A minibinder against an actinomycete thioredoxin family protein

The target was a thioredoxin family protein from Actinomycetes, or possibly one domain of it.

Target sequence: MRGSDDTGRSDGDGGARSGLAAELGTELGERATLVQFSSAFCAPCRATRRVLDEVAAMVPGVTHVEIDAEARLDLVRRLGVERTPTVLVLDADGRVVRRAAGQPRKADVIAALGAAV

Starting sequence of the 87-residue minibinder: PDHVRWRTLSSKVEKNDDGKTVTVTVTATATVTDDDGVTTTTVTITVDDVTEEDLLDGSSLIVDPTINGKTRAVLLYNDDGTWRVRN

The site on the target combined loop residues, including Ser39 and the stretch from Val81 to Thr84, with helical residues such as Pro44, Leu73 and Val76. Its exposed backbone and nonpolar surface lay among the charged side chains of Glu70, Arg77 and Arg83. All structures and outcomes here were computed rather than measured, with each mutation's effect inferred from a predicted interface. In every round, a script mutated the parent sequence, meaning the best design up to that point.

The first round introduced K15E, reversing a charge in the binder's first strand, where Lys15 had no steady contact with the target. Computed binding went down. The variant could not be placed confidently on the target, a result the contacts did not explain.

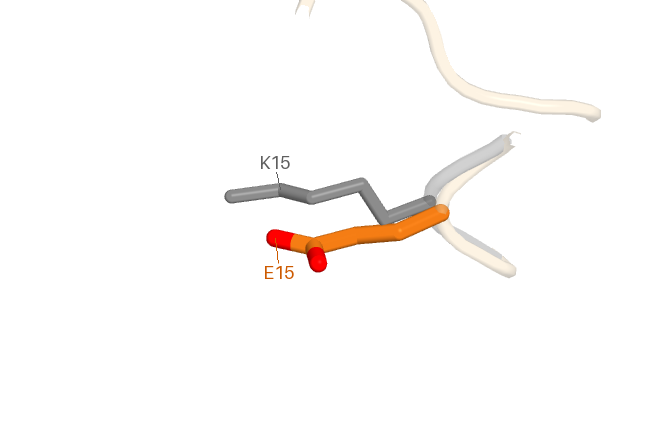
K15E is shown with the old side chain in gray and the new in orange; target residues, blue in other close-ups, are too distant to appear. Each close-up shows one of several predicted models, with close polar atoms joined by dashes; the text follows the consensus of the predictions, so the two can differ.

Round two combined D57L, L61K and N87R. In the binder, Leu61 had rested against target Arg83, Asp57 had grazed target Ala43 and Pro44, and Asn87 had no regular partner. Predicted affinity fell sharply, and no reliable complex emerged. A lysine beside the target's arginine may have been repelled, although its effect was not isolated.

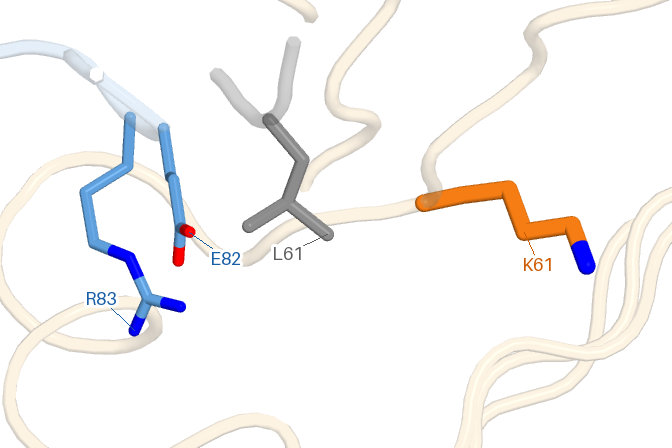
L61K is shown with target Glu82 and Arg83.

In round three, T51W, D54V and D57F made the binder's first helix and a nearby loop more hydrophobic. Thr51 and Asp54 had lightly touched target Arg83, as Asp57 had target Ala43 and Pro44. The mutations were expected to reduce affinity greatly. With the binding mode uncertain, no single contact could be blamed.

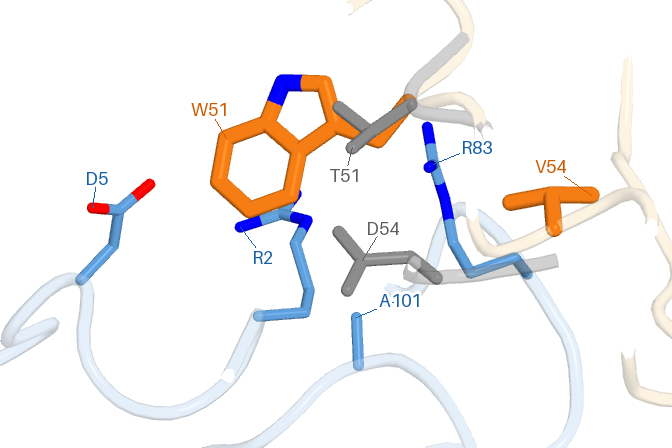
T51W and D54V are shown with target Arg2, Asp5, Arg83 and Ala101.

Round four tested A73M in the binder's fifth strand, where the alanine sat against target Leu73 and Arg77. Computed binding dropped steeply, leaving no dependable pose. A space that suited a methyl group probably had too little room for methionine.

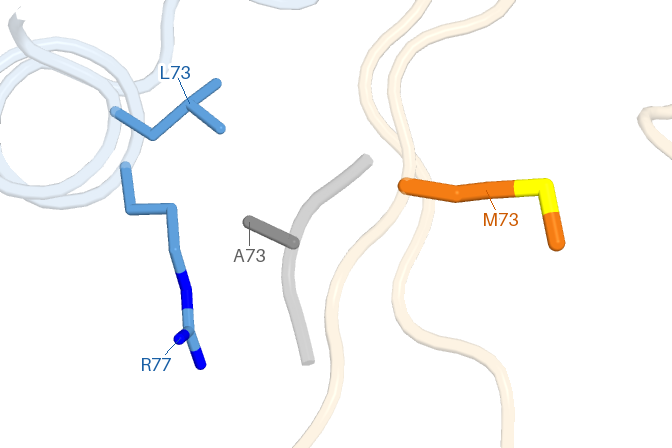
A73M is shown with target Leu73 and Arg77.

Round five brought I62Y, A73Y and R86Y. Binder Ile62, in the fourth strand, had paired its backbone with target Glu82 and also packed against Leu73, Val76 and Arg83. Binder Ala73 had met target Leu73 and Arg77, while Arg86 had formed a salt bridge with target Glu70. A large loss of affinity was predicted, and the binder's placement became uncertain. Crowding by the rings and removal of the charge pair were both plausible causes.

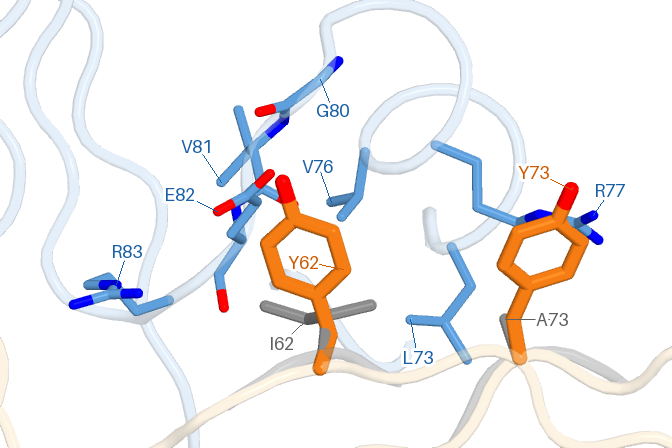
I62Y and A73Y are shown with target Leu73, Val76, Arg77 and Gly80 through Arg83.

The mutations of round six were D54W, I62L and D64S. They replaced the aspartate that brushed target Arg83, the isoleucine on target Leu73 and Val76, and an aspartate salt-bridged to target Arg77. Computed binding declined. No pose was trustworthy, but serine could not have supplied the negative charge for that bridge, which may have contributed.

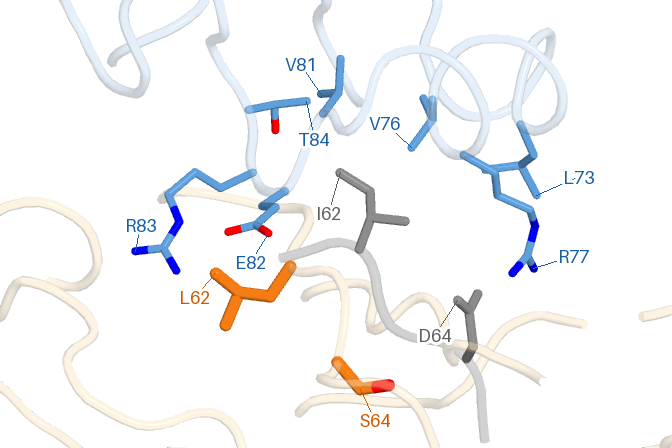
I62L and D64S are shown with target Leu73, Val76, Arg77 and Val81 through Thr84.

Round seven joined D54M, G58S and A73V. Binder Asp54 had only skimmed target Arg83, and Gly58 target Ser39, Phe41 and Cys42, whereas Ala73 had packed against target Leu73 and Arg77. Modelled affinity was much lower, with no well-defined complex. This fitted a size limit at binder position 73, though the other mutations could also have been responsible.

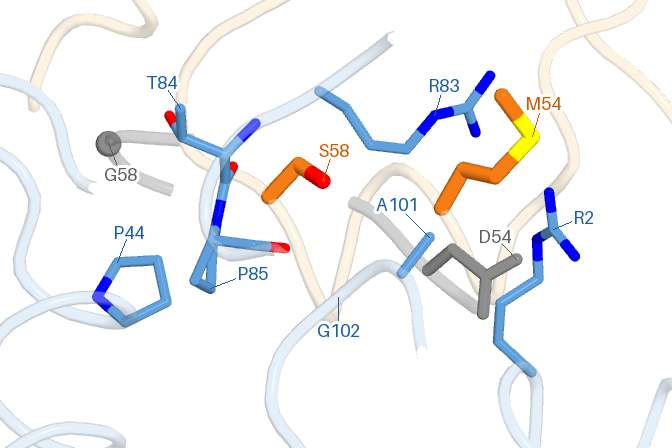
G58S and D54M are shown with target residues including Pro44, Arg83, Thr84 and Pro85.

Round eight made S60A alone. This binder loop serine had hydrogen-bonded to target Ser39 and, through its backbone, to target Thr84. Computed binding went down markedly, and the variant found no convincing position. The hydroxyl evidently mattered, perhaps for polar contact or for the shape of the loop.

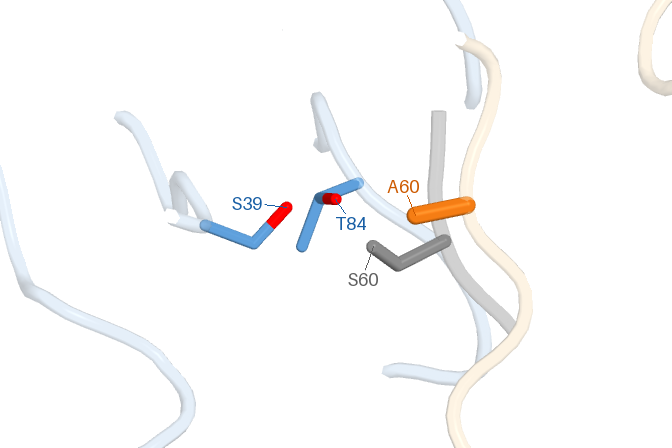
S60A is shown with target Ser39 and Thr84.

Round nine changed the adjacent residue with S59V. The serine had made only glancing contact with target Cys42, Pro44 and Thr84. Computed binding went up greatly, and this variant became the parent sequence. Val59 packed against target Arg83, whose long side chain offers nonpolar surface beneath its charged tip, probably a better match for valine than for serine. Elsewhere, binder Asp49 gained a salt bridge with that arginine, Leu75 met target Ser39, and Tyr77 met target Phe41. In exchange, binder Leu56 left target Pro44, Ile62 left target Arg83, and Ser60 lost its hydrogen bond to target Ser39.

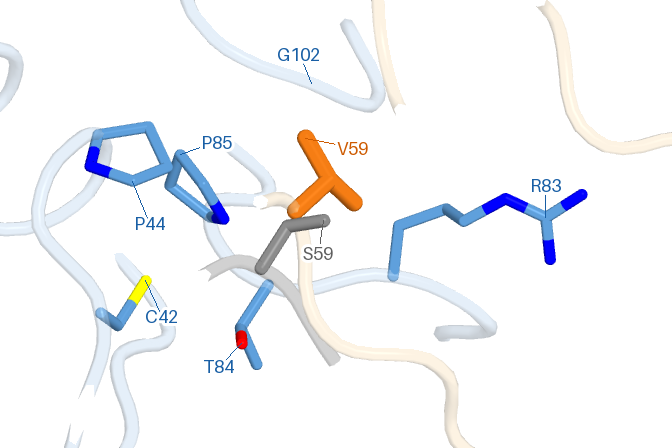
S59V is shown with target Cys42, Pro44, Arg83, Thr84, Pro85 and Gly102.

In round ten, D57N neutralized a helix aspartate that, in the new parent sequence, formed a salt bridge with target Arg2. The mutation was expected to reduce affinity substantially. Asn57 merely grazed target Pro44, and binder Arg86 lost contact with target Phe41, although Asp54 now bridged to target Arg83 and Thr71 reached target Arg77. Losing the charge pair at position 57 was a possible cause.

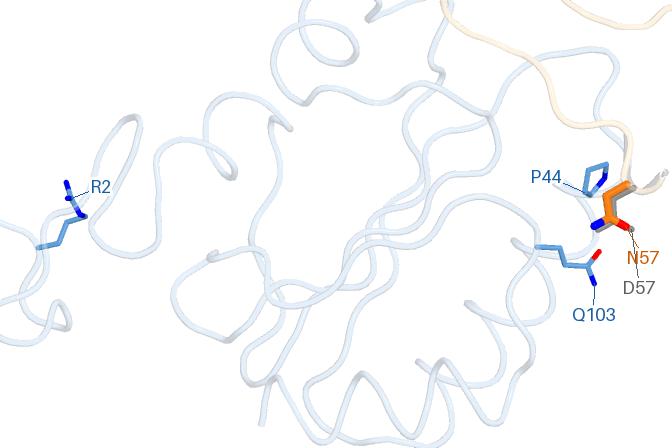
D57N is shown with target Arg2, Pro44 and Gln103.

Round eleven combined D57N with P65V and D80K. Unlike Asp57, with its bridge to target Arg2, binder Pro65 and Asp80 had no persistent target contacts. Computed binding rose, and all three mutations joined S59V in the parent sequence. Asn57 lightly touched target Pro44 and Gln103, Val65 and Lys80 stayed out of steady contact, and Val59 gained packing on target Pro44. Since D57N alone had been unfavorable, P65V, D80K or both apparently compensated, by a route the contacts did not reveal.

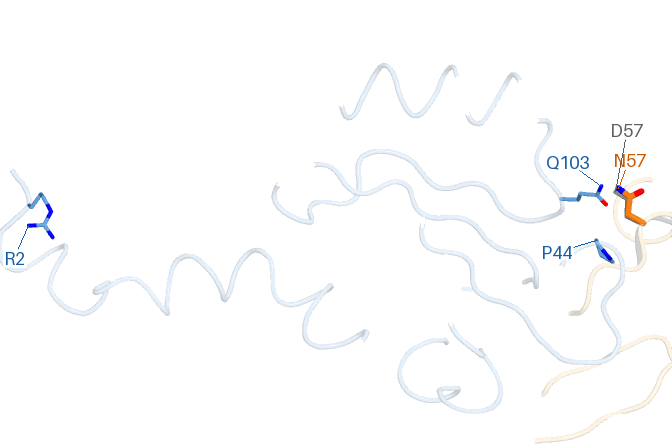
D57N is shown beside target Arg2, Pro44 and Gln103.

Round twelve tried V50I, S60A and D64K. Binder Val50 had brushed target Arg83, Ser60 had paired with the backbone of target Thr84, and Asp64 had bridged to target Arg77. Predicted affinity fell far below that of the parent sequence. Ala60 kept the backbone bond and Lys64 still lay against target Arg77, but the salt bridge was gone, and Val59 lost its packing on target Pro44 and Arg83. Both the charge reversal and the missing hydroxyl may have contributed.

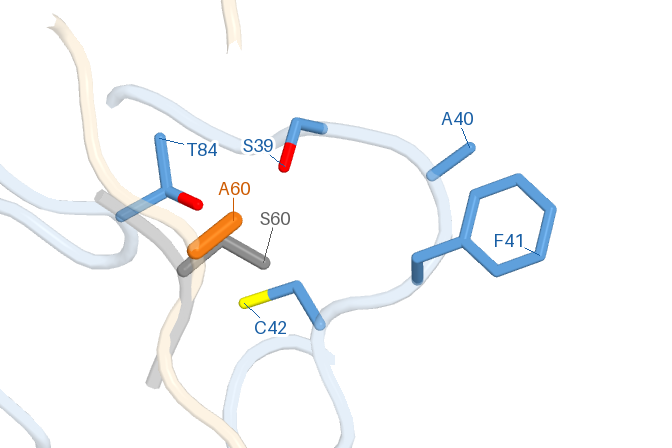
S60A is shown with target Ser39 through Cys42 and Thr84.

In round thirteen, V50Y enlarged the binder loop valine at the edge of target Arg83. Computed binding decreased sharply. The tyrosine only skimmed target Glu82 and Arg83, and binder Asp54 replaced Asp49 as that arginine's partner. Binder Ser60 regained its bond to target Ser39, but Leu75 lost its packing there, as did Val59 on target Pro44. The ring seemed to disturb the interface while adding little.

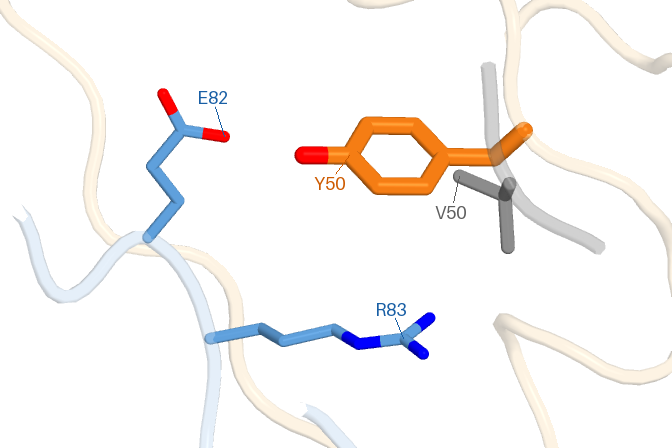
V50Y is shown with target Glu82 and Arg83.

Round fourteen made H3R in the binder's first strand, where the histidine had no lasting target contact. Computed binding was essentially unchanged, and the parent sequence was retained. The arginine likewise found no partner, which probably explained the indifference.

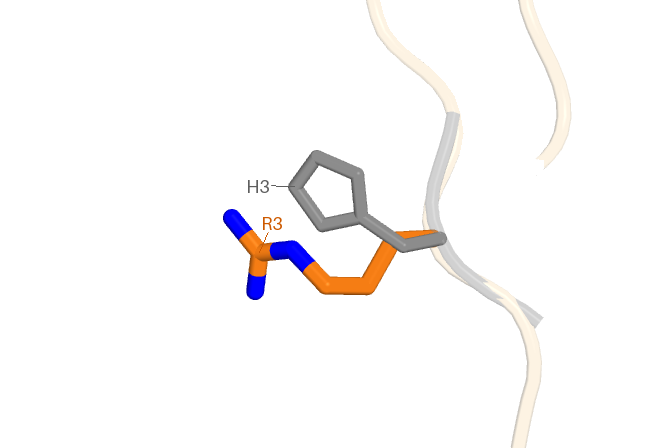
H3R is shown with no target residue near enough to draw.

Round fifteen brought V13T, V59T and S60A. Binder Val13 had lain outside the interface, Val59 against target Pro44 and Arg83, and Ser60 along the backbone of target Thr84. A large reduction in affinity was predicted. Ala60 stayed bonded to Thr84, but Thr59 only grazed target Pro44 and Thr84, and the contacts that binder Asp49, Leu75 and Tyr77 had gained with S59V disappeared. Threonine resembles valine in shape, suggesting that position 59 needed nonpolar character, although S60A confounded the comparison.

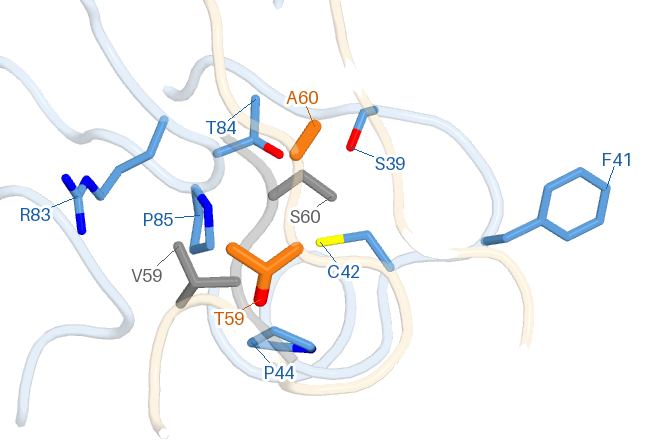
S60A and V59T are shown with target residues including Ser39, Pro44, Arg83 and Thr84.

Round sixteen tested I62S, at an isoleucine that now packed against target Val76, Val81 and Glu82. Computed binding went down. Ser62 retained its packing and backbone bond with Glu82 but lost the target valines. The binder shifted, gaining some contacts while its Asp49 and Val59 parted from target Arg83. The hydrophobic side chain had probably helped to position the strand.

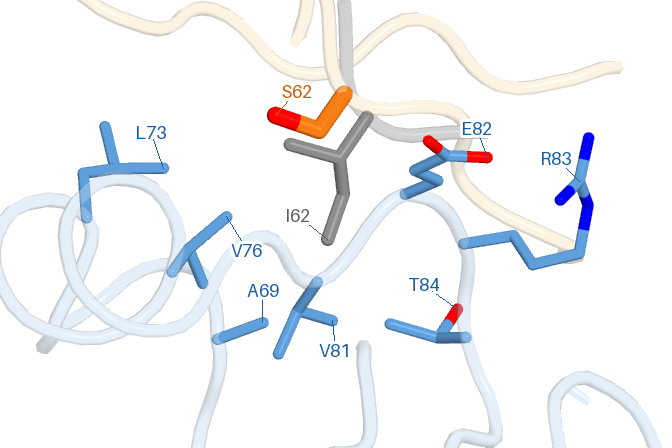
I62S is shown with target Ala69, Leu73, Val76 and Val81 through Thr84.

Round seventeen combined L61M, I62R and L75D. Binder Leu61 had rested on target Arg83, Ile62 on target Val76, Val81 and Glu82, and Leu75 on target Ser39 and Glu70. Modelled affinity dropped heavily, and no reliable arrangement was found. An arginine on nonpolar surface and an aspartate near a glutamate were both likely mismatches.

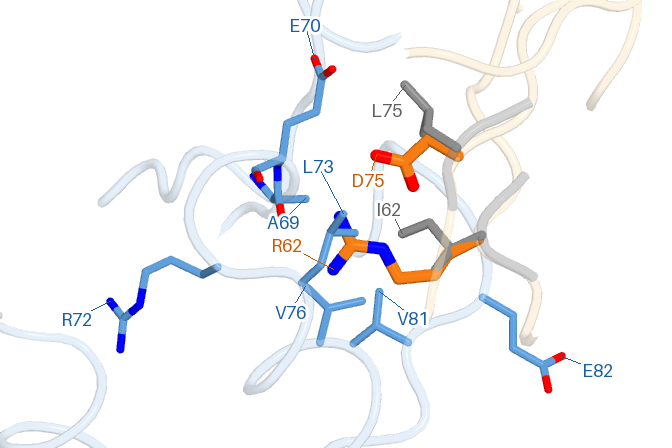
I62R and L75D are shown with target residues including Glu70, Leu73, Val76 and Val81.

In round eighteen, N57M, L61D and L75N replaced the asparagine that grazed target Pro44 and Gln103, the leucine on target Arg83, and the leucine on target Ser39 and Glu70. Computed binding was greatly diminished, and the complex was poorly defined. Any attraction between binder Asp61 and the arginine may have been outweighed by lost leucine packing.

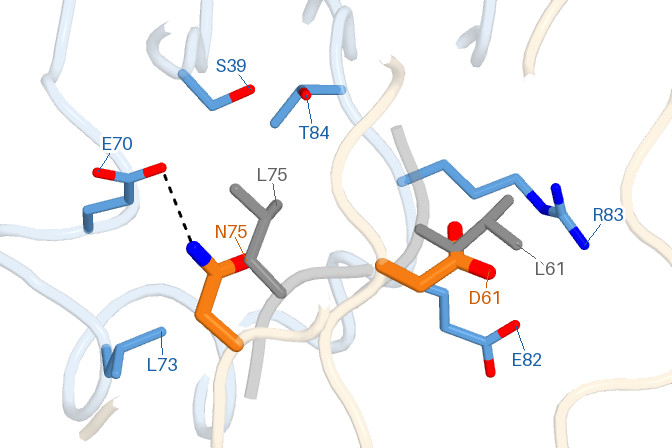
L75N and L61D are shown with target Ser39, Glu70, Leu73 and Glu82 through Thr84.

Round nineteen introduced D54I, S60N and I62L. Binder Asp54 had lightly touched target Arg83, Gly102 and Gln103, Ser60 had bonded to target Thr84, and Ile62 had covered target Val76, Val81 and Glu82. The combination was expected to reduce affinity severely. Asn60 added hydrogen bonds to target Ser39 and the backbone of Ala40 and Phe41, and Leu62 kept the isoleucine's partners while reaching target Thr84. However, binder Asp49 lost its bridge to target Arg83 and Val59 its packing on target Pro44, losses that may have mattered more.

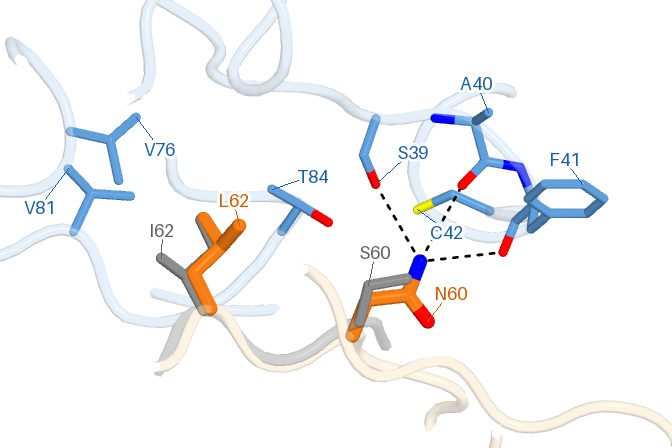
I62L and S60N are shown with target Ser39 through Cys42, Val76, Val81 and Thr84.

The best design overall came from round eleven. It carried D57N, S59V, P65V and D80K, had a confidently predicted interface, and far exceeded the starting design in computed binding.

Final sequence: PDHVRWRTLSSKVEKNDDGKTVTVTVTATATVTDDDGVTTTTVTITVDDVTEEDLLNGVSLIVDVTINGKTRAVLLYNDKGTWRVRN

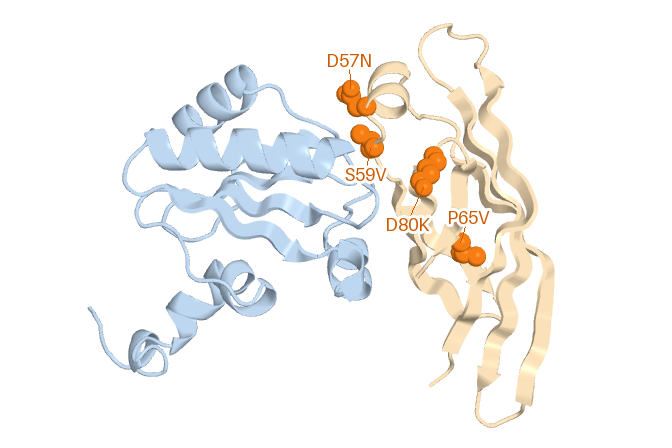
The final complex is shown with the target in pale blue, the binder in pale orange and the mutated side chains as orange spheres.

For this target, the predictions favored a binder built around residues 59 to 62, with the backbones of Ser60 and Ile62 hydrogen-bonded to target Thr84 and Glu82, respectively. Single mutations supported a nonpolar valine at 59, against target Pro44 and Arg83, a serine at 60, and a hydrophobic isoleucine at 62, over target Val76 and Val81. They also supported a small alanine at 73, facing target Leu73 and Arg77. Less directly supported were the charge pairs of binder Asp49, Asp64 and Arg86 with target Arg83, Arg77 and Glu70, respectively. Packing completed the interface, with binder Leu61 on target Arg83, Thr71 on target Arg77, Leu75 on target Ser39 and Glu70, and the aromatic Tyr77 on target Phe41.

The predictions disfavored added bulk at binder positions 50 and 73, alanine at 60, serine at 62, and D57N without its companion mutations. On the weaker evidence of combined mutations, they also argued against a positive charge at 64 and polar or charged replacements at 61 and 75. Extra contacts were no guarantee of higher computed binding, particularly when the binder's Asp49 or Val59 lost a partner in the process.